# Tuning a minibinder against MobI

The target was MobI from Alcaligenaceae.

Target sequence: MRDWEHLSRTNETSERDDVTSDELDSVGRTFVQNVRDLVEQELYVVATDARKAADIFWEINQEVRESGVAGEQGYFGTRVRVLNKSIAATWHKNRFVPGPGDKKKVFSTHLEKGLGPRYPTKTFKGARDWELEAIQVTEDRYSLLRQRSNALSKIRRALSEYERLLDKCYQE

Starting binder: SKEEEVKRLRKEAWKYHNEFVERIANGSEEDAERLMKAHEKVFDIMDEVAELQDDKGYPKEEKIKILKKLISTLKEVLS

Here is the predicted structure of the unmutated complex.
Amino acid sequence: MRDWEHLSRTNETSERDDVTSDELDSVGRTFVQNVRDLVEQELYVVATDARKAADIFWEINQEVRESGVAGEQGYFGTRVRVLNKSIAATWHKNRFVPGPGDKKKVFSTHLEKGLGPRYPTKTFKGARDWELEAIQVTEDRYSLLRQRSNALSKIRRALSEYERLLDKCYQE
Amino acid sequence: SKEEEVKRLRKEAWKYHNEFVERIANGSEEDAERLMKAHEKVFDIMDEVAELQDDKGYPKEEKIKILKKLISTLKEVLS
């Protein structure tokens, strides 16, 4: 139990804390590990949410493909991965090129996002009307999730800094 | 400055990436077939580049490293 009132009193009294430096160091290390674990759990949540957004895009894409309407097949795809403890939610343009025999091969190329949290709308030039709408909805979600992933990265770096200070306080 | 170097390397990487795409789409059939063998590798490195660009606090030295890896890969396959 934390006693903030105890800490508000002057230490000029005869009262003493009986907590050792080793105990304080141990509590600090446990804190670091617990926050590390929580950040990892939250990244999993962010990544899962991003994959759900991508799945919805692909469901719409598949419905259009299955409709069989000529000239409505989409040109764009999306992919969500976890890399370096961060999400990568990316867009690519698909082309179909001849492969061996009668088989087609998909040639996919990354689109350039730039420095912001969103792909610029102009990046999706040539998208079908339905496709651009689906991309914008997905990208709205991605933009927030990318920003959440970036915030988690900042917490990880701050936590590493804190751990270094524990080293200086208790082990140097 | 390392921030200026990141910006320069991004420009160079996208220049080579655009050449890679153009030669696959509009080059000779032999050229396109050869370059397509590297397609998955290039695509995967581009994923890494995209992730690092979103994290503004990520060490600039690591951004430079991955951008140089992408440029080196593209130069090798385009040669």

All structures and binding outcomes here were computed, and none was measured in an experiment.

## Helix 2 and the target's strands

The first variant put leucine in place of the binder's Met36, and the predicted effect on binding was neutral. Both side chains lay against the target's Phe107, suggesting that either hydrophobic group suited the ring. The starting design remained the reference, the best design so far.

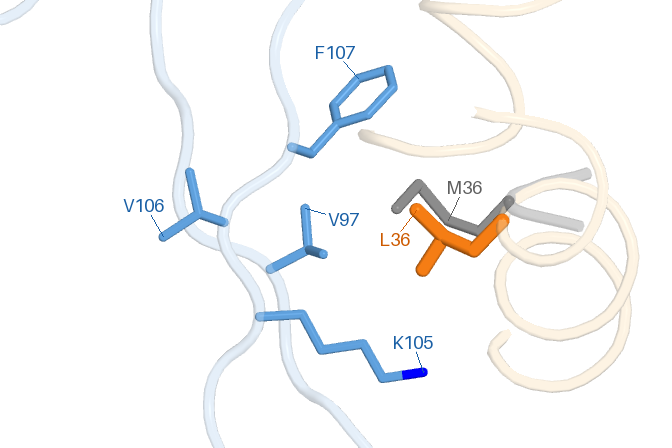
Leucine (new, orange) in place of Met36 (old, gray), with target Val97, Lys105 and Phe107 in blue. These views use one predicted model apiece and draw its polar contacts as dashes; the text follows the consensus of the predictions, so the two can differ.

In a word, the prediction for leucine in place of Met36 together with tryptophan in place of Asp47 was worse. Asp47 had formed salt bridges with target Arg79 and Arg81 and a hydrogen bond with His110. The variant could not be placed reliably, but since leucine alone was neutral, replacing that acid with a bulky ring was the likely cause.

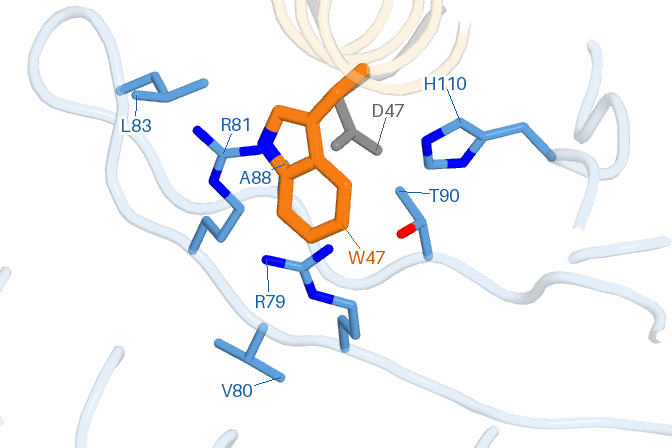
Tryptophan in place of Asp47, with target Arg79, Arg81 and His110.

For arginine in place of Glu51, the computed verdict was neutral. Glutamate had touched target Leu83 and hydrogen-bonded to Ser86. Arginine touched both, reached Asn84 and bonded to the Leu83 backbone instead, perhaps an even trade.

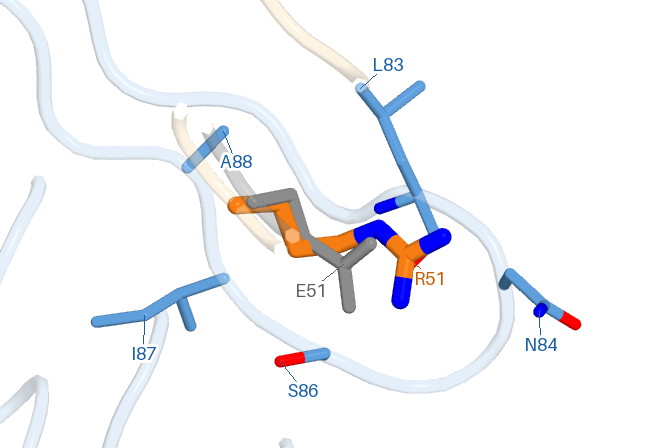
Arginine in place of Glu51, with target Leu83, Asn84 and Ser86.

## Around the target's His110

With methionine in place of Phe43 and arginine in place of Met46, predicted affinity fell far below that of the reference. Phe43 had nestled among target Arg79, His92, Ser108 and His110, and Met46 had also leaned on His110. No dependable structure emerged. Disrupted packing was plausible, but neither mutation could be blamed alone.

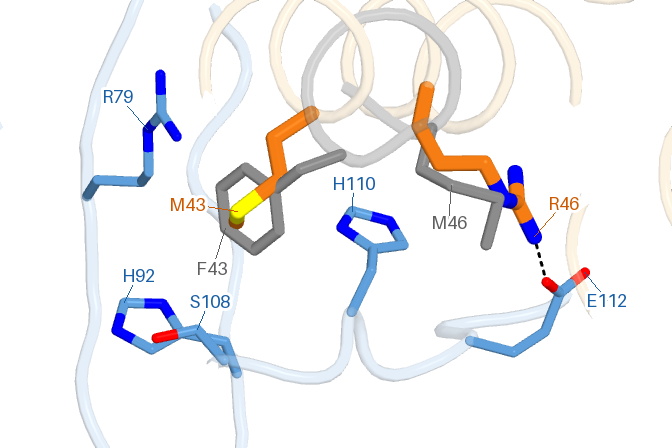
Methionine in place of Phe43 and arginine in place of Met46, with target Arg79, His92 and His110.

Histidine in place of Trp14, on helix 1, brought a predicted loss in binding. Tryptophan had covered target His110, Leu111 and Glu112. The new binding geometry was uncertain, but a smaller, more polar ring probably could not cover the same surface.

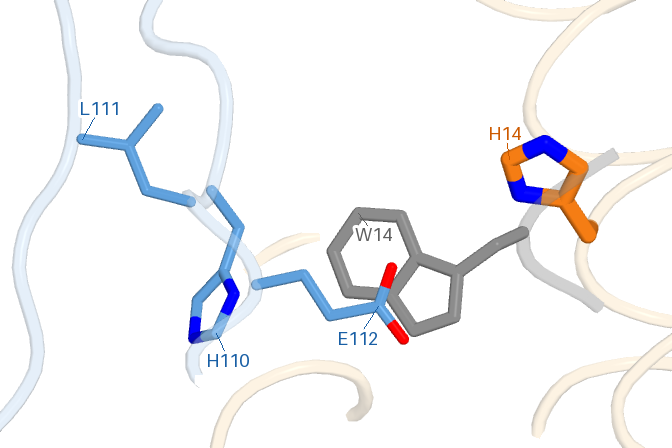
Histidine in place of Trp14, with target His110, Leu111 and Glu112.

The modeled effect of tyrosine in place of His17, also on helix 1, was favorable. Histidine had only grazed target Thr109 and His110. Tyrosine rested against His110 and hydrogen-bonded to its backbone, so its longer reach and hydroxyl apparently closed a gap. Elsewhere, binder Asp54 gained a backbone hydrogen bond to target Asn150. This variant became the reference.

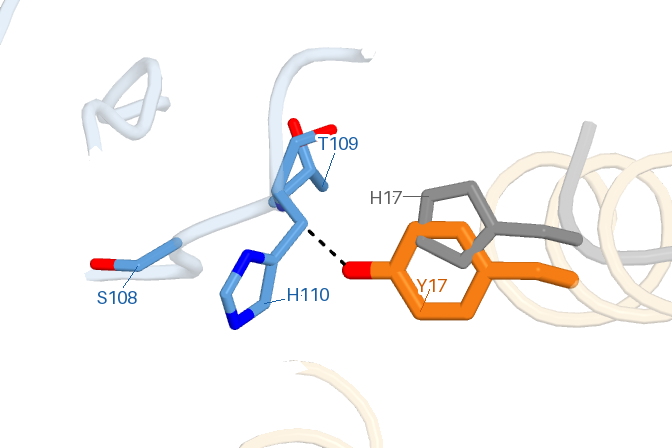
Tyrosine in place of His17, with target Ser108, Thr109 and His110.

## The Asn84 loop and nearby strands

Leucine in place of Ile24 with aspartate in place of Glu51 could be summed up as far better in the prediction. On helix 1, position 24 kept its contact with target Phe107. On helix 2, the shorter acid left target Leu83, Asn84 and Ser86 to touch Ala88, bond to the Ala89 backbone and form salt bridges with Lys113 and Arg146. Binder Asp54 meanwhile lost its own bridge to Lys113. The new charge pairing may have helped, though neither mutation was tested alone. Both were carried forward.

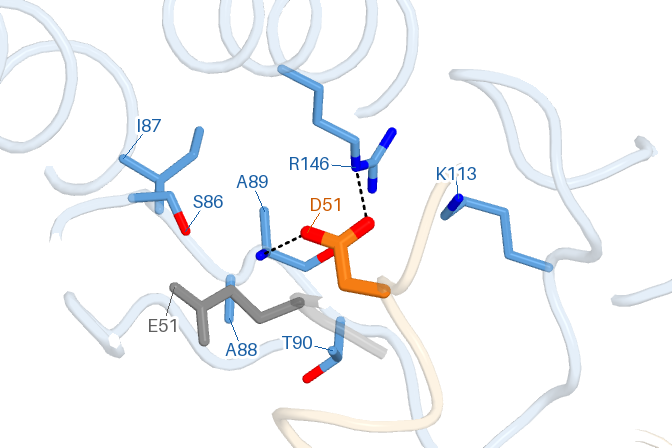
Aspartate in place of Glu51, with target Ala88, Ala89, Lys113 and Arg146.

For lysine in place of Ile66, on helix 3, the predicted verdict was favorable. Isoleucine had scarcely reached target Asn84, whereas the long, amine-tipped lysine lay against it and made a hydrogen bond. Binder Asp51 also bonded to Asn84, and Asp54 regained its bridge to target Lys113. This polar network plausibly explained the gain, and Lys66 joined the reference.

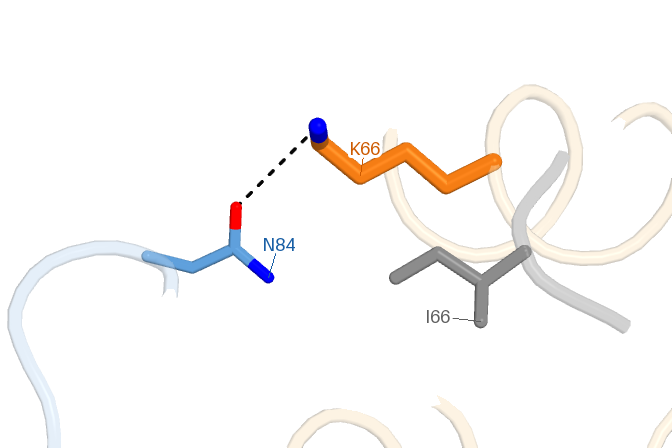
Lysine in place of Ile66, with target Asn84.

The affinity expected with aspartate in place of Glu48, on helix 2, trailed that of the reference. Glutamate had hydrogen-bonded to target Asn84, while aspartate only brushed Leu83 and Asn84. With the charge unchanged, lost reach was a likely reason, although contacts also shifted around binder Asp55.

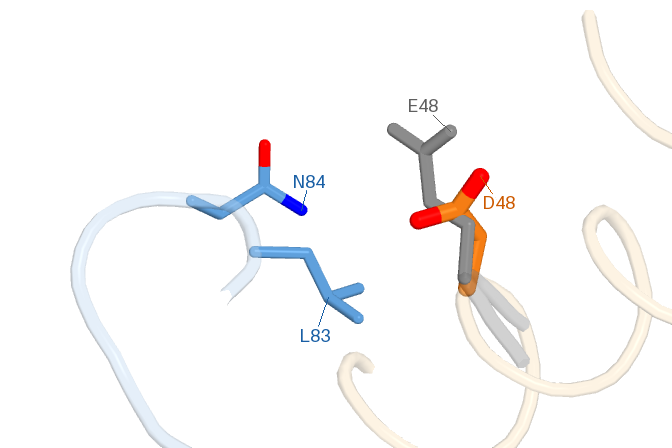
Aspartate in place of Glu48, with target Leu83 and Asn84.

Phenylalanine in place of Tyr17 with isoleucine in place of Phe43 produced a large predicted loss. Both original residues had contacted target His110, and the variant gave no trustworthy complex. Removing the hydroxyl at 17, the flat ring at 43 or both could have been responsible.

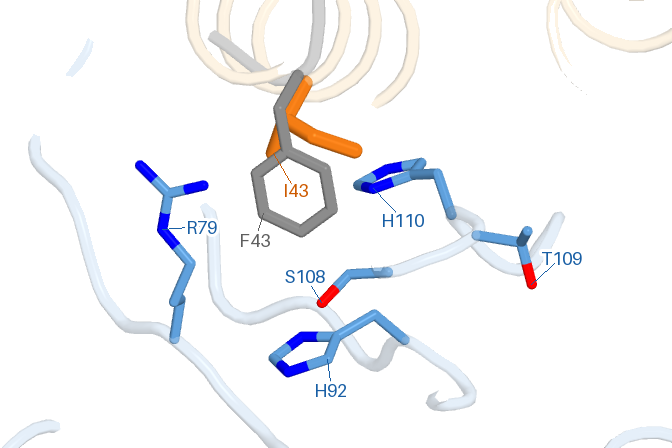
Isoleucine in place of Phe43, with target Arg79, His92 and His110.

## The binder's loop and the interface edges

The computed effect of glutamate in place of Asp55, in the loop after helix 2, was detrimental. Aspartate had hydrogen-bonded to target Ser86 and Ser153. Glutamate made neither bond and merely skimmed Asn150 and Lys154, while binder Glu48 lost its bond to target Asn84. Here the extra length seemed to spoil the fit.

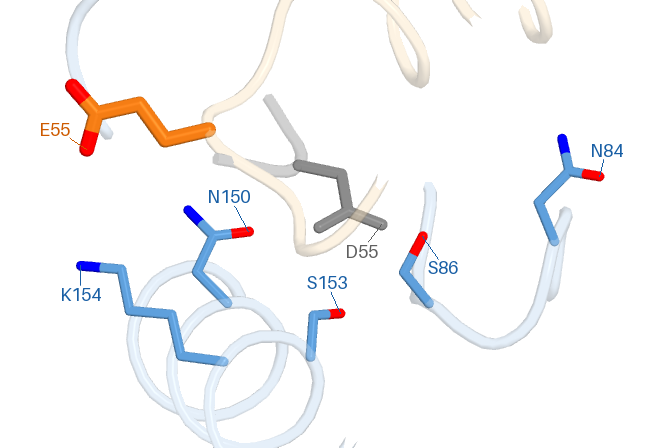
Glutamate in place of Asp55, with target Ser86, Asn150, Ser153 and Lys154.

The word for aspartate in place of Ala32, on helix 2, was neutral, as modeled. Alanine had hardly met target Lys105, whereas aspartate formed a salt bridge with it. Such a pair may only repay the cost of drawing its charges out of water. The reference kept alanine.

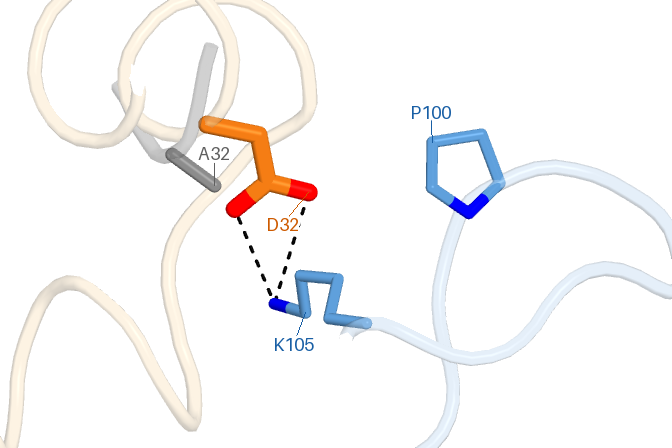
Aspartate in place of Ala32, with target Pro100 and Lys105.

For glutamine in place of Asp55, the predicted verdict was strongly unfavorable. The bonds to both target serines disappeared, leaving only a faint contact with Asn84. The binder also sat differently, with its distant Leu24 and Ala25 losing backbone bonds to target Lys105. Alongside the glutamate result, this suggested that both length and charge mattered at 55.

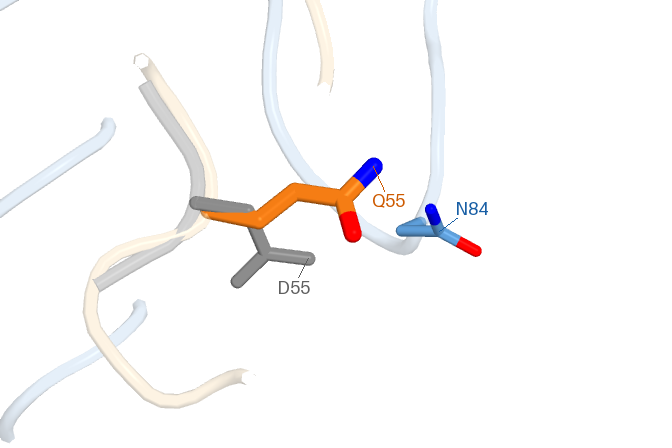
Glutamine in place of Asp55, with target Asn84 and the old binder superimposed on the new pose.

Predicted affinity with tyrosine in place of Gly57, in the same loop, exceeded that of the reference. Glycine had offered only a backbone hydrogen bond to target Asn150. Tyrosine spread across Asn150, Ser153, Lys154 and Arg157 on the target's helix. That added packing apparently outweighed the loss of binder Asp55's bond to target Ser86, and the variant became the reference.

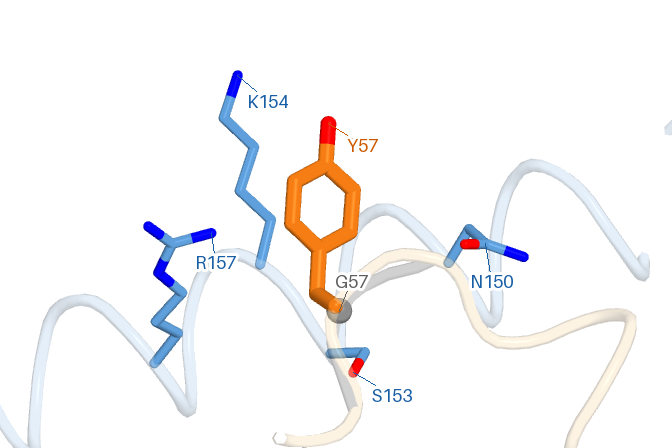
Tyrosine in place of Gly57, with target Asn150, Ser153, Lys154 and Arg157.

## Beside the target's Leu83 and Thr109

Leucine in place of Glu48 made no appreciable difference to predicted binding. It exchanged the hydrogen bond to target Asn84 for hydrophobic contact with Leu83. Unlike aspartate, it supplied a substitute contact, which may explain why it was tolerated. The reference retained glutamate.

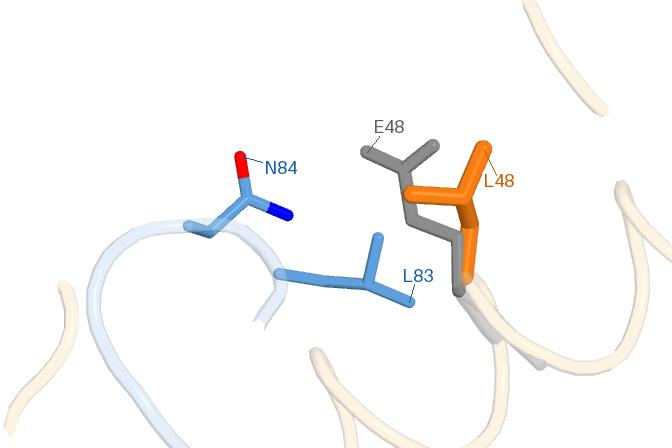
Leucine in place of Glu48, with target Leu83 and Asn84.

The modeled effect of threonine in place of Val21, on helix 1, was neutral. These similarly shaped side chains both rested on target Thr109, and the hydroxyl added no hydrogen bond to the target. Valine stayed.

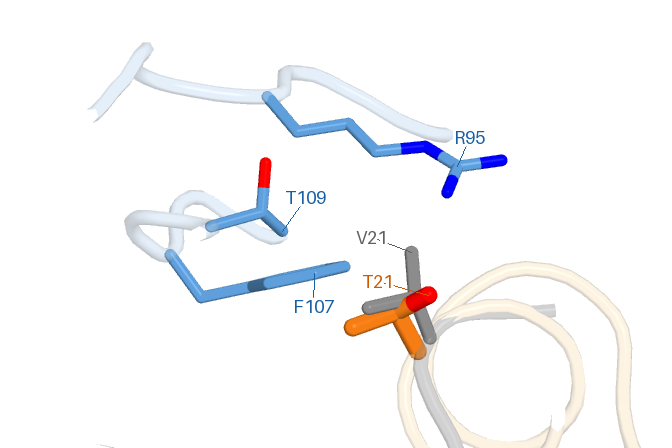
Threonine in place of Val21, with target Phe107 and Thr109.

## The whole interface

The best design carried Tyr17, Leu24, Asp51, Tyr57 and Lys66. It was predicted to bind far better than the starting binder, and its interface was modeled with confidence.

Final binder: SKEEEVKRLRKEAWKYYNEFVERLANGSEEDAERLMKAHEKVFDIMDEVADLQDDKYYPKEEKIKKLKKLISTLKEVLS

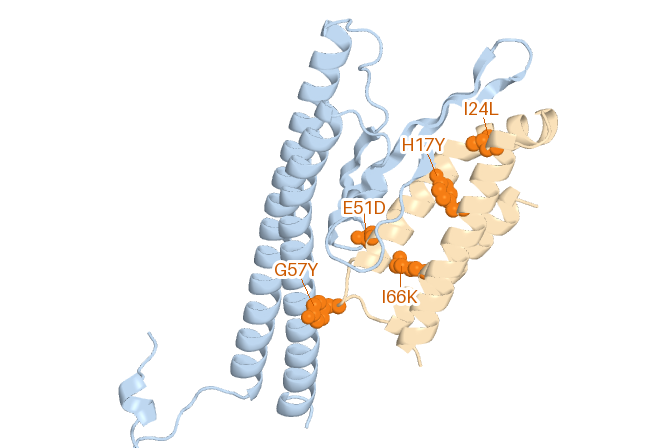
The final complex, with the target pale blue, the binder pale orange and the mutated side chains as orange spheres.

The predictions favored aromatic binder residues at 14, 17 and 43 around the target's His110, and an acid at 47 facing its Arg79 and Arg81. They also favored lysine at 66 reaching target Asn84, a short acid at 55 beside target Ser153, and tyrosine at 57 along the target's helix. Leucine at 24 and aspartate at 51 were supported only as a pair, and that aspartate's salt bridges did not persist in the final model. Positions 21, 32 and 36 tolerated the mutations tried, while 48 accepted glutamate or leucine.

The models argued against shortening the acid at 48, lengthening the side chain at 55 or shrinking the ring at 14. On the less direct evidence of paired mutations, they also discouraged a bulky ring at 47 and giving up the one at 43.